User: How does a binder cover a surface where greasy side chains sit among charged ones, while giving those charges partners in place of water? The target is a bacterial type II toxin-antitoxin toxin of the PemK/MazF family, and the binder is a nanobody.

Target: MRRIVRGEVWIVDLGYQGKIRPCVVISQEPEDIDRDLRTVAPFTTQPRRSRFEVPLDVPALSREKSVVDAQNLMTTTSSKFLRKVGRLSGVQLDEVCAAARAWLEL

Starting nanobody: QVQLVESGGALVQPGGSLRLSCAASGFTVSDYLMRWYRQAPGKEREWVAYIFEEGPLRSYEDSVKGRFTISRDDARNTVYLQMNSLKPEDTAVYYCAKDGFDADGYTPDSWGQGTQVTVSS

A model of the two together, with the target as the first chain:
């Protein structure tokens, strides 16, 4: 059984053009009757100072202040998750999820 | 010094097969995500396949899935692209690439000079 848990940072194949990026999982784990899907927010090194971007330090990512682009939410299957590289703290995850909620007006 | 040298490109008829090779030096291929790209005349370079570092994970662009196979031979430090059921639209210069890893994830940081594959009716 493959566990991909909310708050974890994974390298994810985005499903097009061979693009493989680090992403944080923001959705809960599906049960057997649910679809095998996870929603993630990608990291970017090209921030725009949007209020939907969250600056974070993740030691496994090799450079300085990356930001999470909580506006660019993506949903894909567990088979696209290549390798776990970290996990956000509760505070970091709360910040990402708050930005995503704000973007979606939830 | 990192070097990638592609070979095996040729002129073939539709339905034919080719095996491309990418001989690497200056690094160990199994330590890195390795890729094939191709560039057709007048088009942008497009991703074809990758093989993940350590382990069996491979991925393919939709138009080649089922026809192309990426593999590696760790003893020869070489990556291969087996191309079957070739079509005229597979005509391109094929490039081998080695990825680096950073905050953008895996992205190519070293390239070979390419090998020409031509599929003509």
């Amino acid at each position: 059984m493959r566990r991909i848990v909310r708050g974890e940072v994974w390298i994810v194949d985005l499903g097009y053009q061979g693009k493989i990026r680090p992403c944080v999982v923001i959705s809960q784990e599906p049960e057997d009757i649910d679809r095998d899907l996870r929603t993630v927010a990608p990291f970017t090194t090209q921030p725009r100072r949007s209020r939907f971007e969250v600056p974070l330090d993740v030691p496994a990512l090799s450079r300085e202040k990356s930001v999470v682009d909580a506006q660019n939410l993506m949903t894909t299957t567990s088979s696209k998750f290549l390798r776990k590289v970290g996990r956000l703290s509760g505070v970091q995850l709360d910040e990402v999820c708050a930005a995503a909620r704000a973007w979606l007006e939830l | 010094q990192v070097q990638l040298v592609e070979s095996g490109g040729a002129l073939v008829q539709p339905g034919g097969s080719l095996r491309l090779s990418c001989a690497a030096s200056g690094f160990t291929v199994s330590d890195y995500l390795m890729r094939w790209y191709r560039q057709a005349p007048g088009k942008e370079r497009e991703w074809v396949a990758y093989i993940f570092e350590e382990g069996p994970l491979r991925s393919y662009e939709d138009s080649v899935k089922g026809r192309f196979t990426i593999s590696r031979d760790d003893a020869r430090n070489t990556v291969y692209l087996q191309m079957n059921s070739l079509k005229p639209e597979d005509t391109a210069v094929y490039y081998c690439a080695k990825d680096g890893f950073d905050a953008d994830g895996y992205t190519p940081d070293s390239w070979g000079q390419g090998t020409q594959v031509t599929v003509s009716s």

Expert: With each chain numbered sequentially, the target's strands present hydrophobic I11, I20 and L82 alongside charged D13 and R83, and its loops add G18, T45 and L61. The nanobody meets this mixed surface with all three CDR loops and framework residue W47. Every structure and outcome here comes from computation, with nothing measured in an assay. Each step is compared with the baseline, the best design so far.

User: What does R35T/G105M do?

Expert: The pair is predicted to weaken binding greatly. In the baseline, R35 in CDR1 hydrogen-bonds to the backbone of target G18, while G105 in CDR3 grazes target I20, R21 and P22. The variant has no reliable placement. Threonine may be too short for that bond, and methionine may crowd the interface, but this step cannot separate the two.

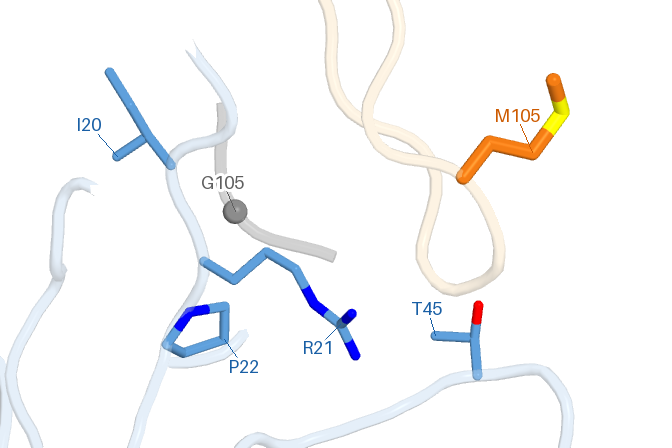
G105M is laid onto the earlier pose near target I20, R21, P22 and T45, with the old residue gray, the new one orange and the target's residues blue. Throughout, dashed lines are the polar contacts of just the one model drawn; some don't hold up in repeat predictions, and the text doesn't count them.

User: What about F52W in CDR2?

Expert: Predicted binding weakens sharply. The binder's F52 rests against target L82 and R83, and with tryptophan there the complex cannot be modelled with confidence. The larger ring probably fits that space poorly.

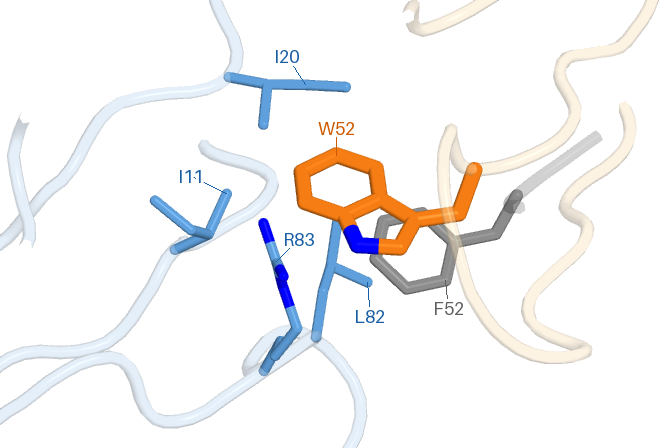
F52W is shown with target I11, I20, L82 and R83.

User: And D102T in CDR3?

Expert: Predicted binding is essentially unchanged, so the baseline stays. The aspartate has no consistent partner on the target, and threonine only brushes target L61, suggesting that little depends on this charge.

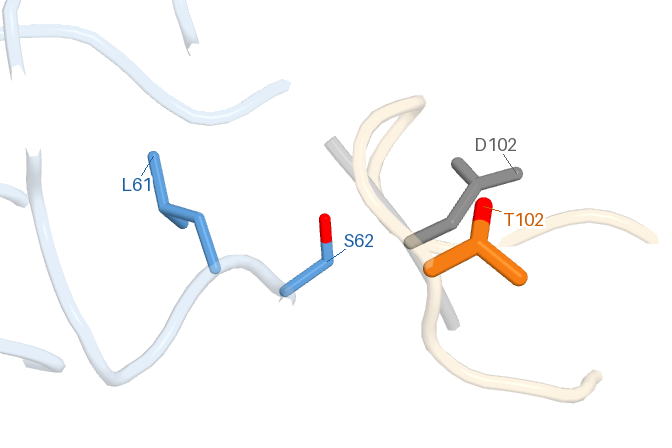
D102T appears beside target L61 and S62.

User: What happens with L57K in CDR2?

Expert: This swap is predicted to strengthen binding, and it joins the baseline. Leucine lies against target L82, whereas lysine comes close to target R2. Two nearby positive charges would ordinarily repel, so these contacts do not explain the gain.

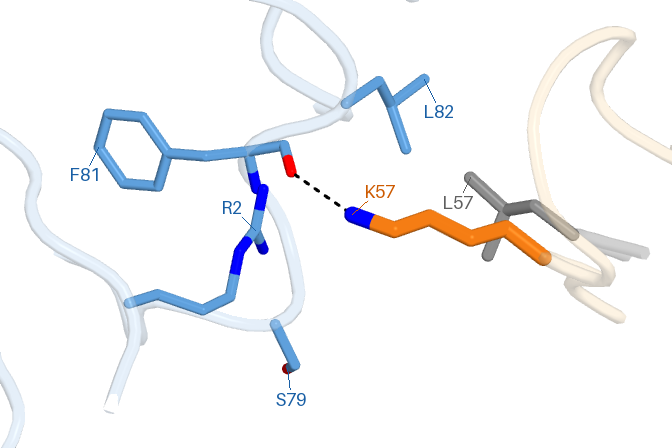
L57K is shown among target R2, S79, F81 and L82.

User: How does F52L fare?

Expert: It is predicted to weaken binding severely. The binder's phenylalanine packs against target L82 and R83, while the leucine variant finds no dependable pose. With both a larger and a smaller hydrophobic residue faring badly, the position seems to need phenylalanine's particular size and flat shape.

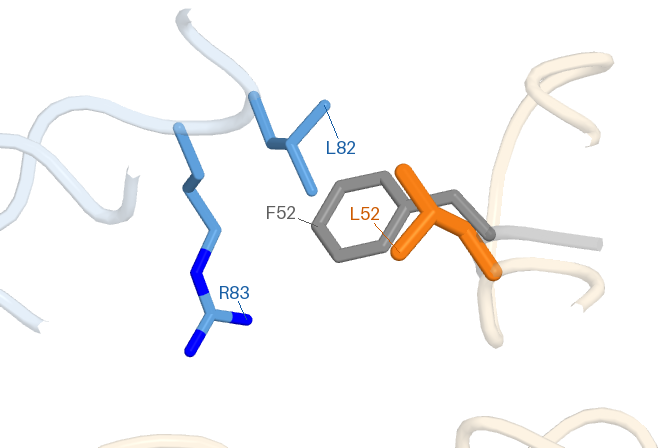
F52L is drawn with target L82 and R83.

User: What does R58T/D102T give?

Expert: Together they are predicted to strengthen binding, and both carry forward. Binder position 58 has no consistent target contact before or after, and position 102 loses only a faint touch on target L61, so the contacts offer no explanation. D102T alone was neutral on an earlier baseline, which hints at a role for R58T, but no step isolates that swap.

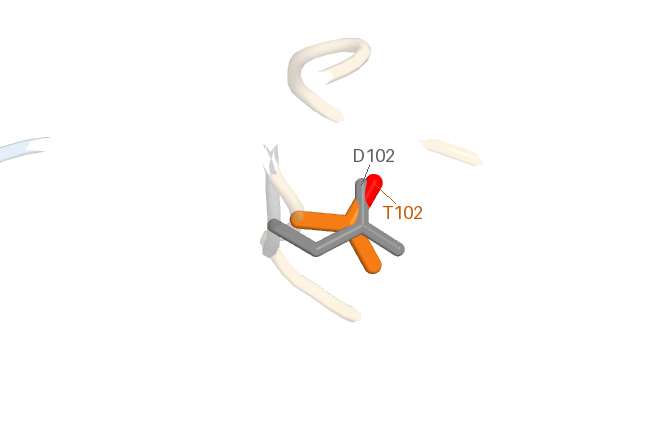
D102T is shown with no target residue near enough to draw.

User: And E54W in CDR2?

Expert: A large weakening of binding is predicted. The baseline's E54 lies against target R83 and forms a salt bridge with it, whereas tryptophan makes no lasting target contact. Binder D104 gains a hydrogen bond to the backbone of target T45, but this apparently cannot make up for the lost charge pair.

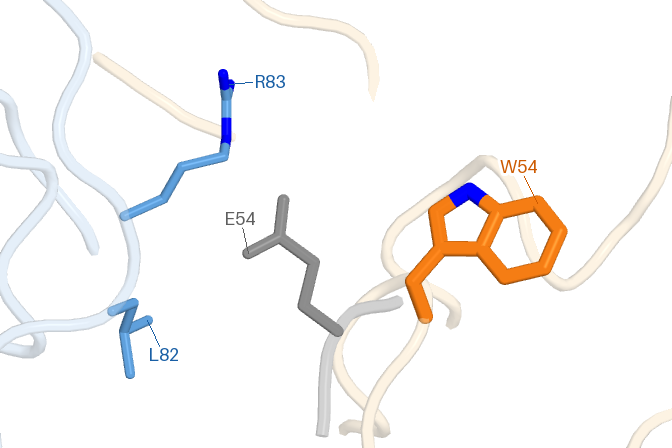
E54W appears with target L82 and R83.

User: What does R35I do?

Expert: Binding is predicted to be far weaker. Isoleucine's side chain cannot donate the hydrogen bond that arginine gives to the backbone of target G18, and no reliable pose emerges. This single swap suggests that a long donor matters here, consistent with the earlier pair containing R35T.

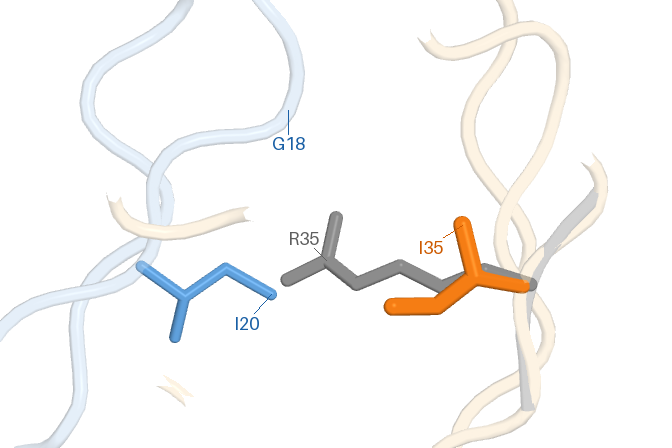
R35I is laid onto the earlier pose beside target G18 and I20.

User: How about Y50Q in CDR2?

Expert: That is predicted to weaken binding greatly. The binder's Y50 hydrogen-bonds to target D13 and packs against both D13 and I20, while the glutamine variant's placement is uncertain. Glutamine can form hydrogen bonds too, but it probably lacks the reach and broad ring face to do both jobs.

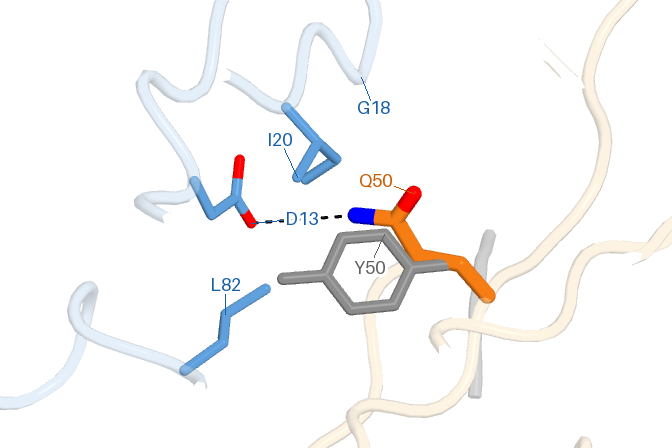
Y50Q is shown with target D13, G18, I20 and L82.

User: What comes of F101L in CDR3?

Expert: Predicted binding strengthens, making this the new baseline. In the preceding design, phenylalanine packs against target I11, while leucine engages both I11 and L61. The smaller, branched side chain may nestle better between them. The gain comes even though binder E54 loses its packing against target R83 and binder D104 moves near the like-charged target E64.

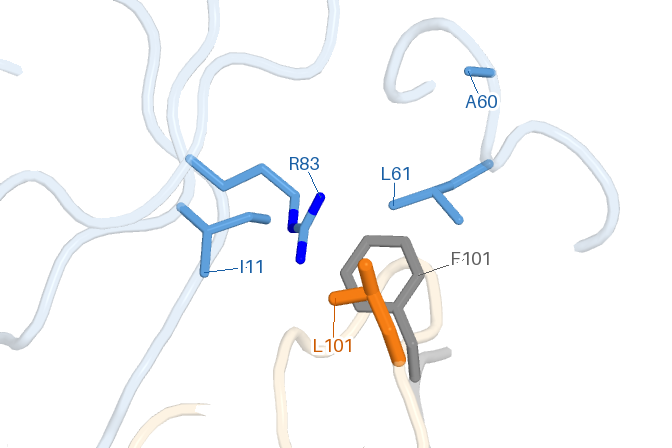
F101L is drawn among target I11, A60, L61 and R83.

User: What about E53R/A103G?

Expert: This pair is predicted to weaken binding sharply. The binder's E53 forms a salt bridge with target R83; arginine still touches that residue, but sets positive charge against positive charge. Binder A103 rests on target V58, whereas glycine only skims target L61 and S62. Repulsion, lost packing and a floppier CDR3 could each contribute.

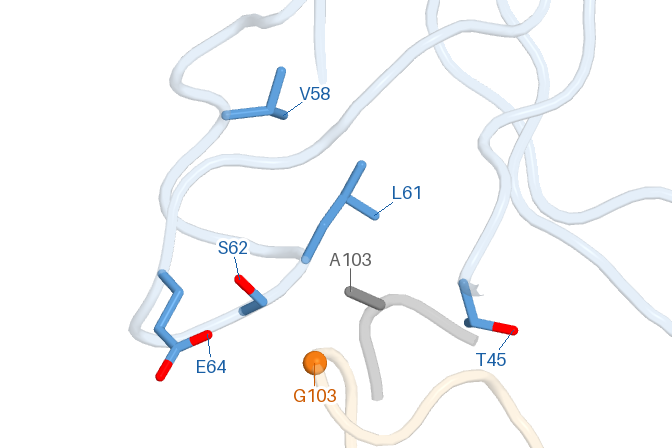
A103G appears with target T45, V58, L61, S62 and E64.

User: How does Y106W in CDR3 compare?

Expert: Modelled binding is much weaker. The binder's Y106 packs against target I11 and I20, shares a backbone-to-backbone hydrogen bond with I20, and hydrogen-bonds to target R83. Tryptophan keeps the packing but loses those bonds, suggesting that an aromatic surface alone is insufficient. Elsewhere, binder L101 comes away from target L61, although binder K57 gains a hydrogen bond to the backbone of target L82.

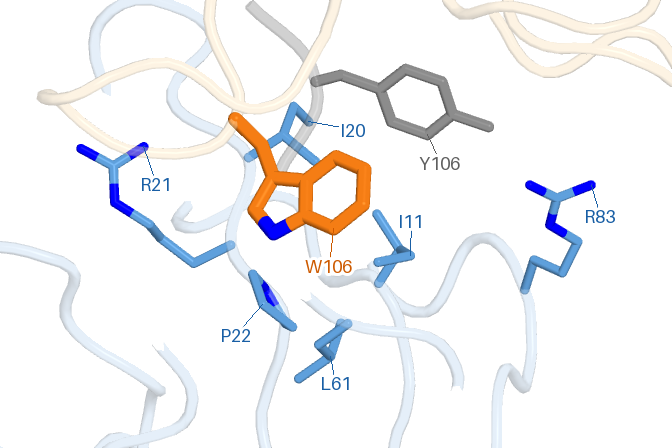
Y106W is shown with target I11, I20, R21, P22, L61 and R83.

User: And Y106E?

Expert: It too is predicted to weaken binding greatly. Glutamate could in principle pair with target R83, but it merely grazes target I20, leaving tyrosine's packing and hydrogen bonds unreplaced. Binder D104 also loses its hydrogen bond to target T45. A carboxylate probably sits poorly beside the target's isoleucines.

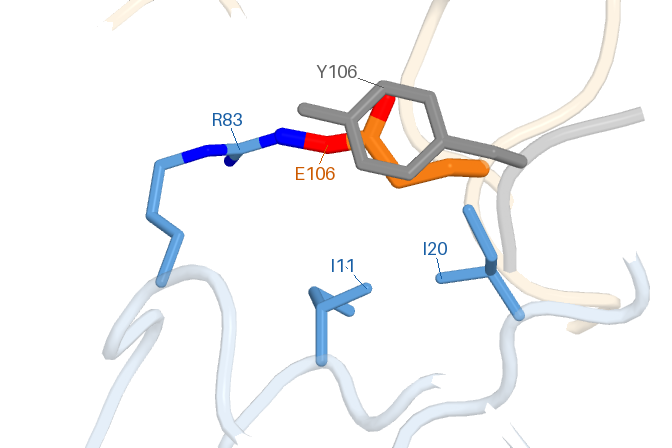
Y106E is drawn beside target I11, I20 and R83.

User: What does Y106N do?

Expert: Predicted binding weakens steeply. Asparagine lies against target K19 in place of tyrosine's partners. Binder L101 loses its packing with target I11 and L61, though binder L33 picks up target I20. All three replacements disturb other CDR3 contacts, so tyrosine may also help position the loop.

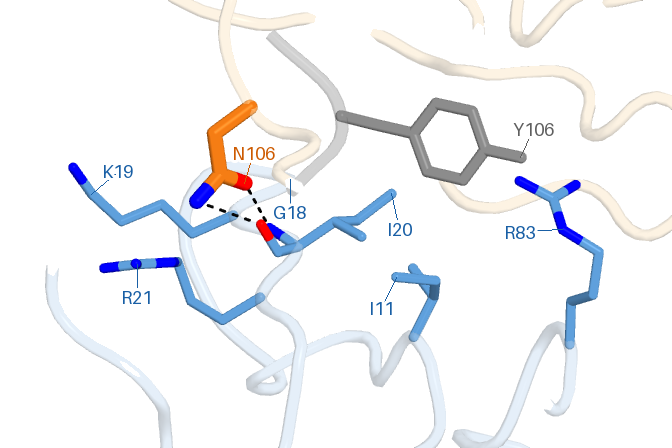
Y106N appears among target I11, G18, K19, I20, R21 and R83.

User: What happens with E53D/L101W?

Expert: The combination is predicted to weaken binding by a wide margin. Aspartate keeps the salt bridge to target R83, while tryptophan retains target L61 but trades target I11 for P22. The pose shifts: binder D31, L33 and Y50 gain contacts with target R83, I20 and L82 respectively, and binder D104 loses its hydrogen bond and packing with target T45. Tryptophan's bulk may drive that shift, but the shorter acid could also pull the binder out of place.

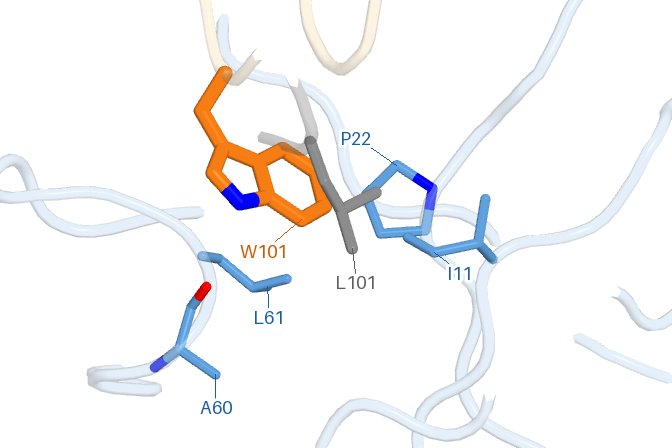
L101W is shown with the old binder laid onto the new pose, near target I11, P22, A60 and L61.

User: And F52L/K57F?

Expert: Much weaker binding is predicted. Leucine at binder position 52 keeps target L82 but loses target R83. In the current baseline, K57 packs against target L82 and hydrogen-bonds to the backbone of target S79; phenylalanine keeps only the packing. Binder Y50 also gains contact with target L82, apparently without compensating. F52L alone fared badly earlier and may account for the drop, leaving K57F's share unknown.

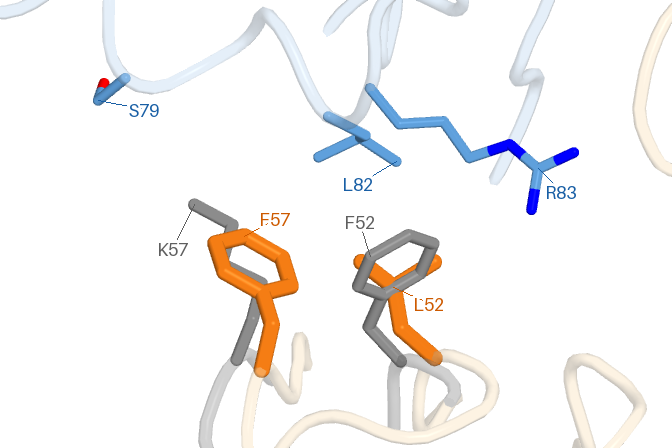
K57F and F52L are drawn with target S79, L82 and R83.

User: Which design ranks highest overall, and what does this target want from a binder?

Expert: The best carries L57K/R58T/F101L/D102T. It is predicted to bind far more strongly than the start, with a confidently modelled interface.

Its sequence: QVQLVESGGALVQPGGSLRLSCAASGFTVSDYLMRWYRQAPGKEREWVAYIFEEGPKTSYEDSVKGRFTISRDDARNTVYLQMNSLKPEDTAVYYCAKDGLTADGYTPDSWGQGTQVTVSS

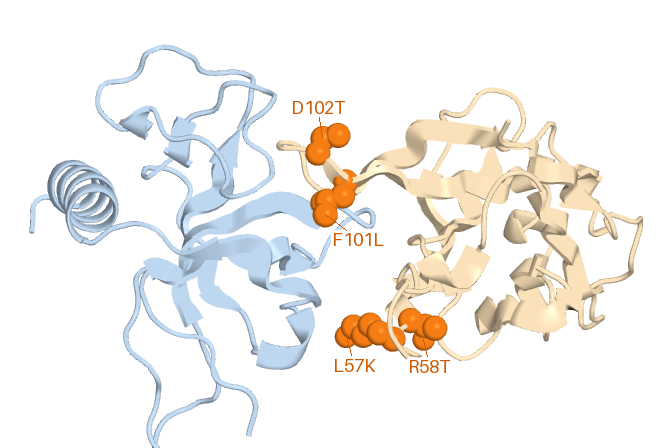
The whole final complex shows the target in pale blue and the binder in pale orange, with the side chains of L57K/R58T/F101L/D102T as orange spheres.

The predictions favor a binder that surrounds target R83 with complementary chemistry: acids at binder positions 53 and 54, phenylalanine at 52, and a hydrogen bond from Y106. Tyrosines at binder positions 50 and 106 suit the mixed surface, each joining hydrophobic packing to a hydrogen bond with a charged target residue. Binder R35 supplies a long donor for the backbone of target G18, and leucine at binder position 101 fits against target I11 and L61.

Lysine is preferred to leucine at binder position 57, and the threonines at 58 and 102 are favored as a pair for reasons the contacts leave open. Binder W47, A103 and D104 also touch the target, though no step tests them alone.

The predictions argue against resizing the binder's F52, replacing its interface tyrosines, shortening R35, or depriving target R83 of its acidic partners. They also give no support to adding bulk for its own sake, since every variant that introduces a tryptophan ranks far below its baseline.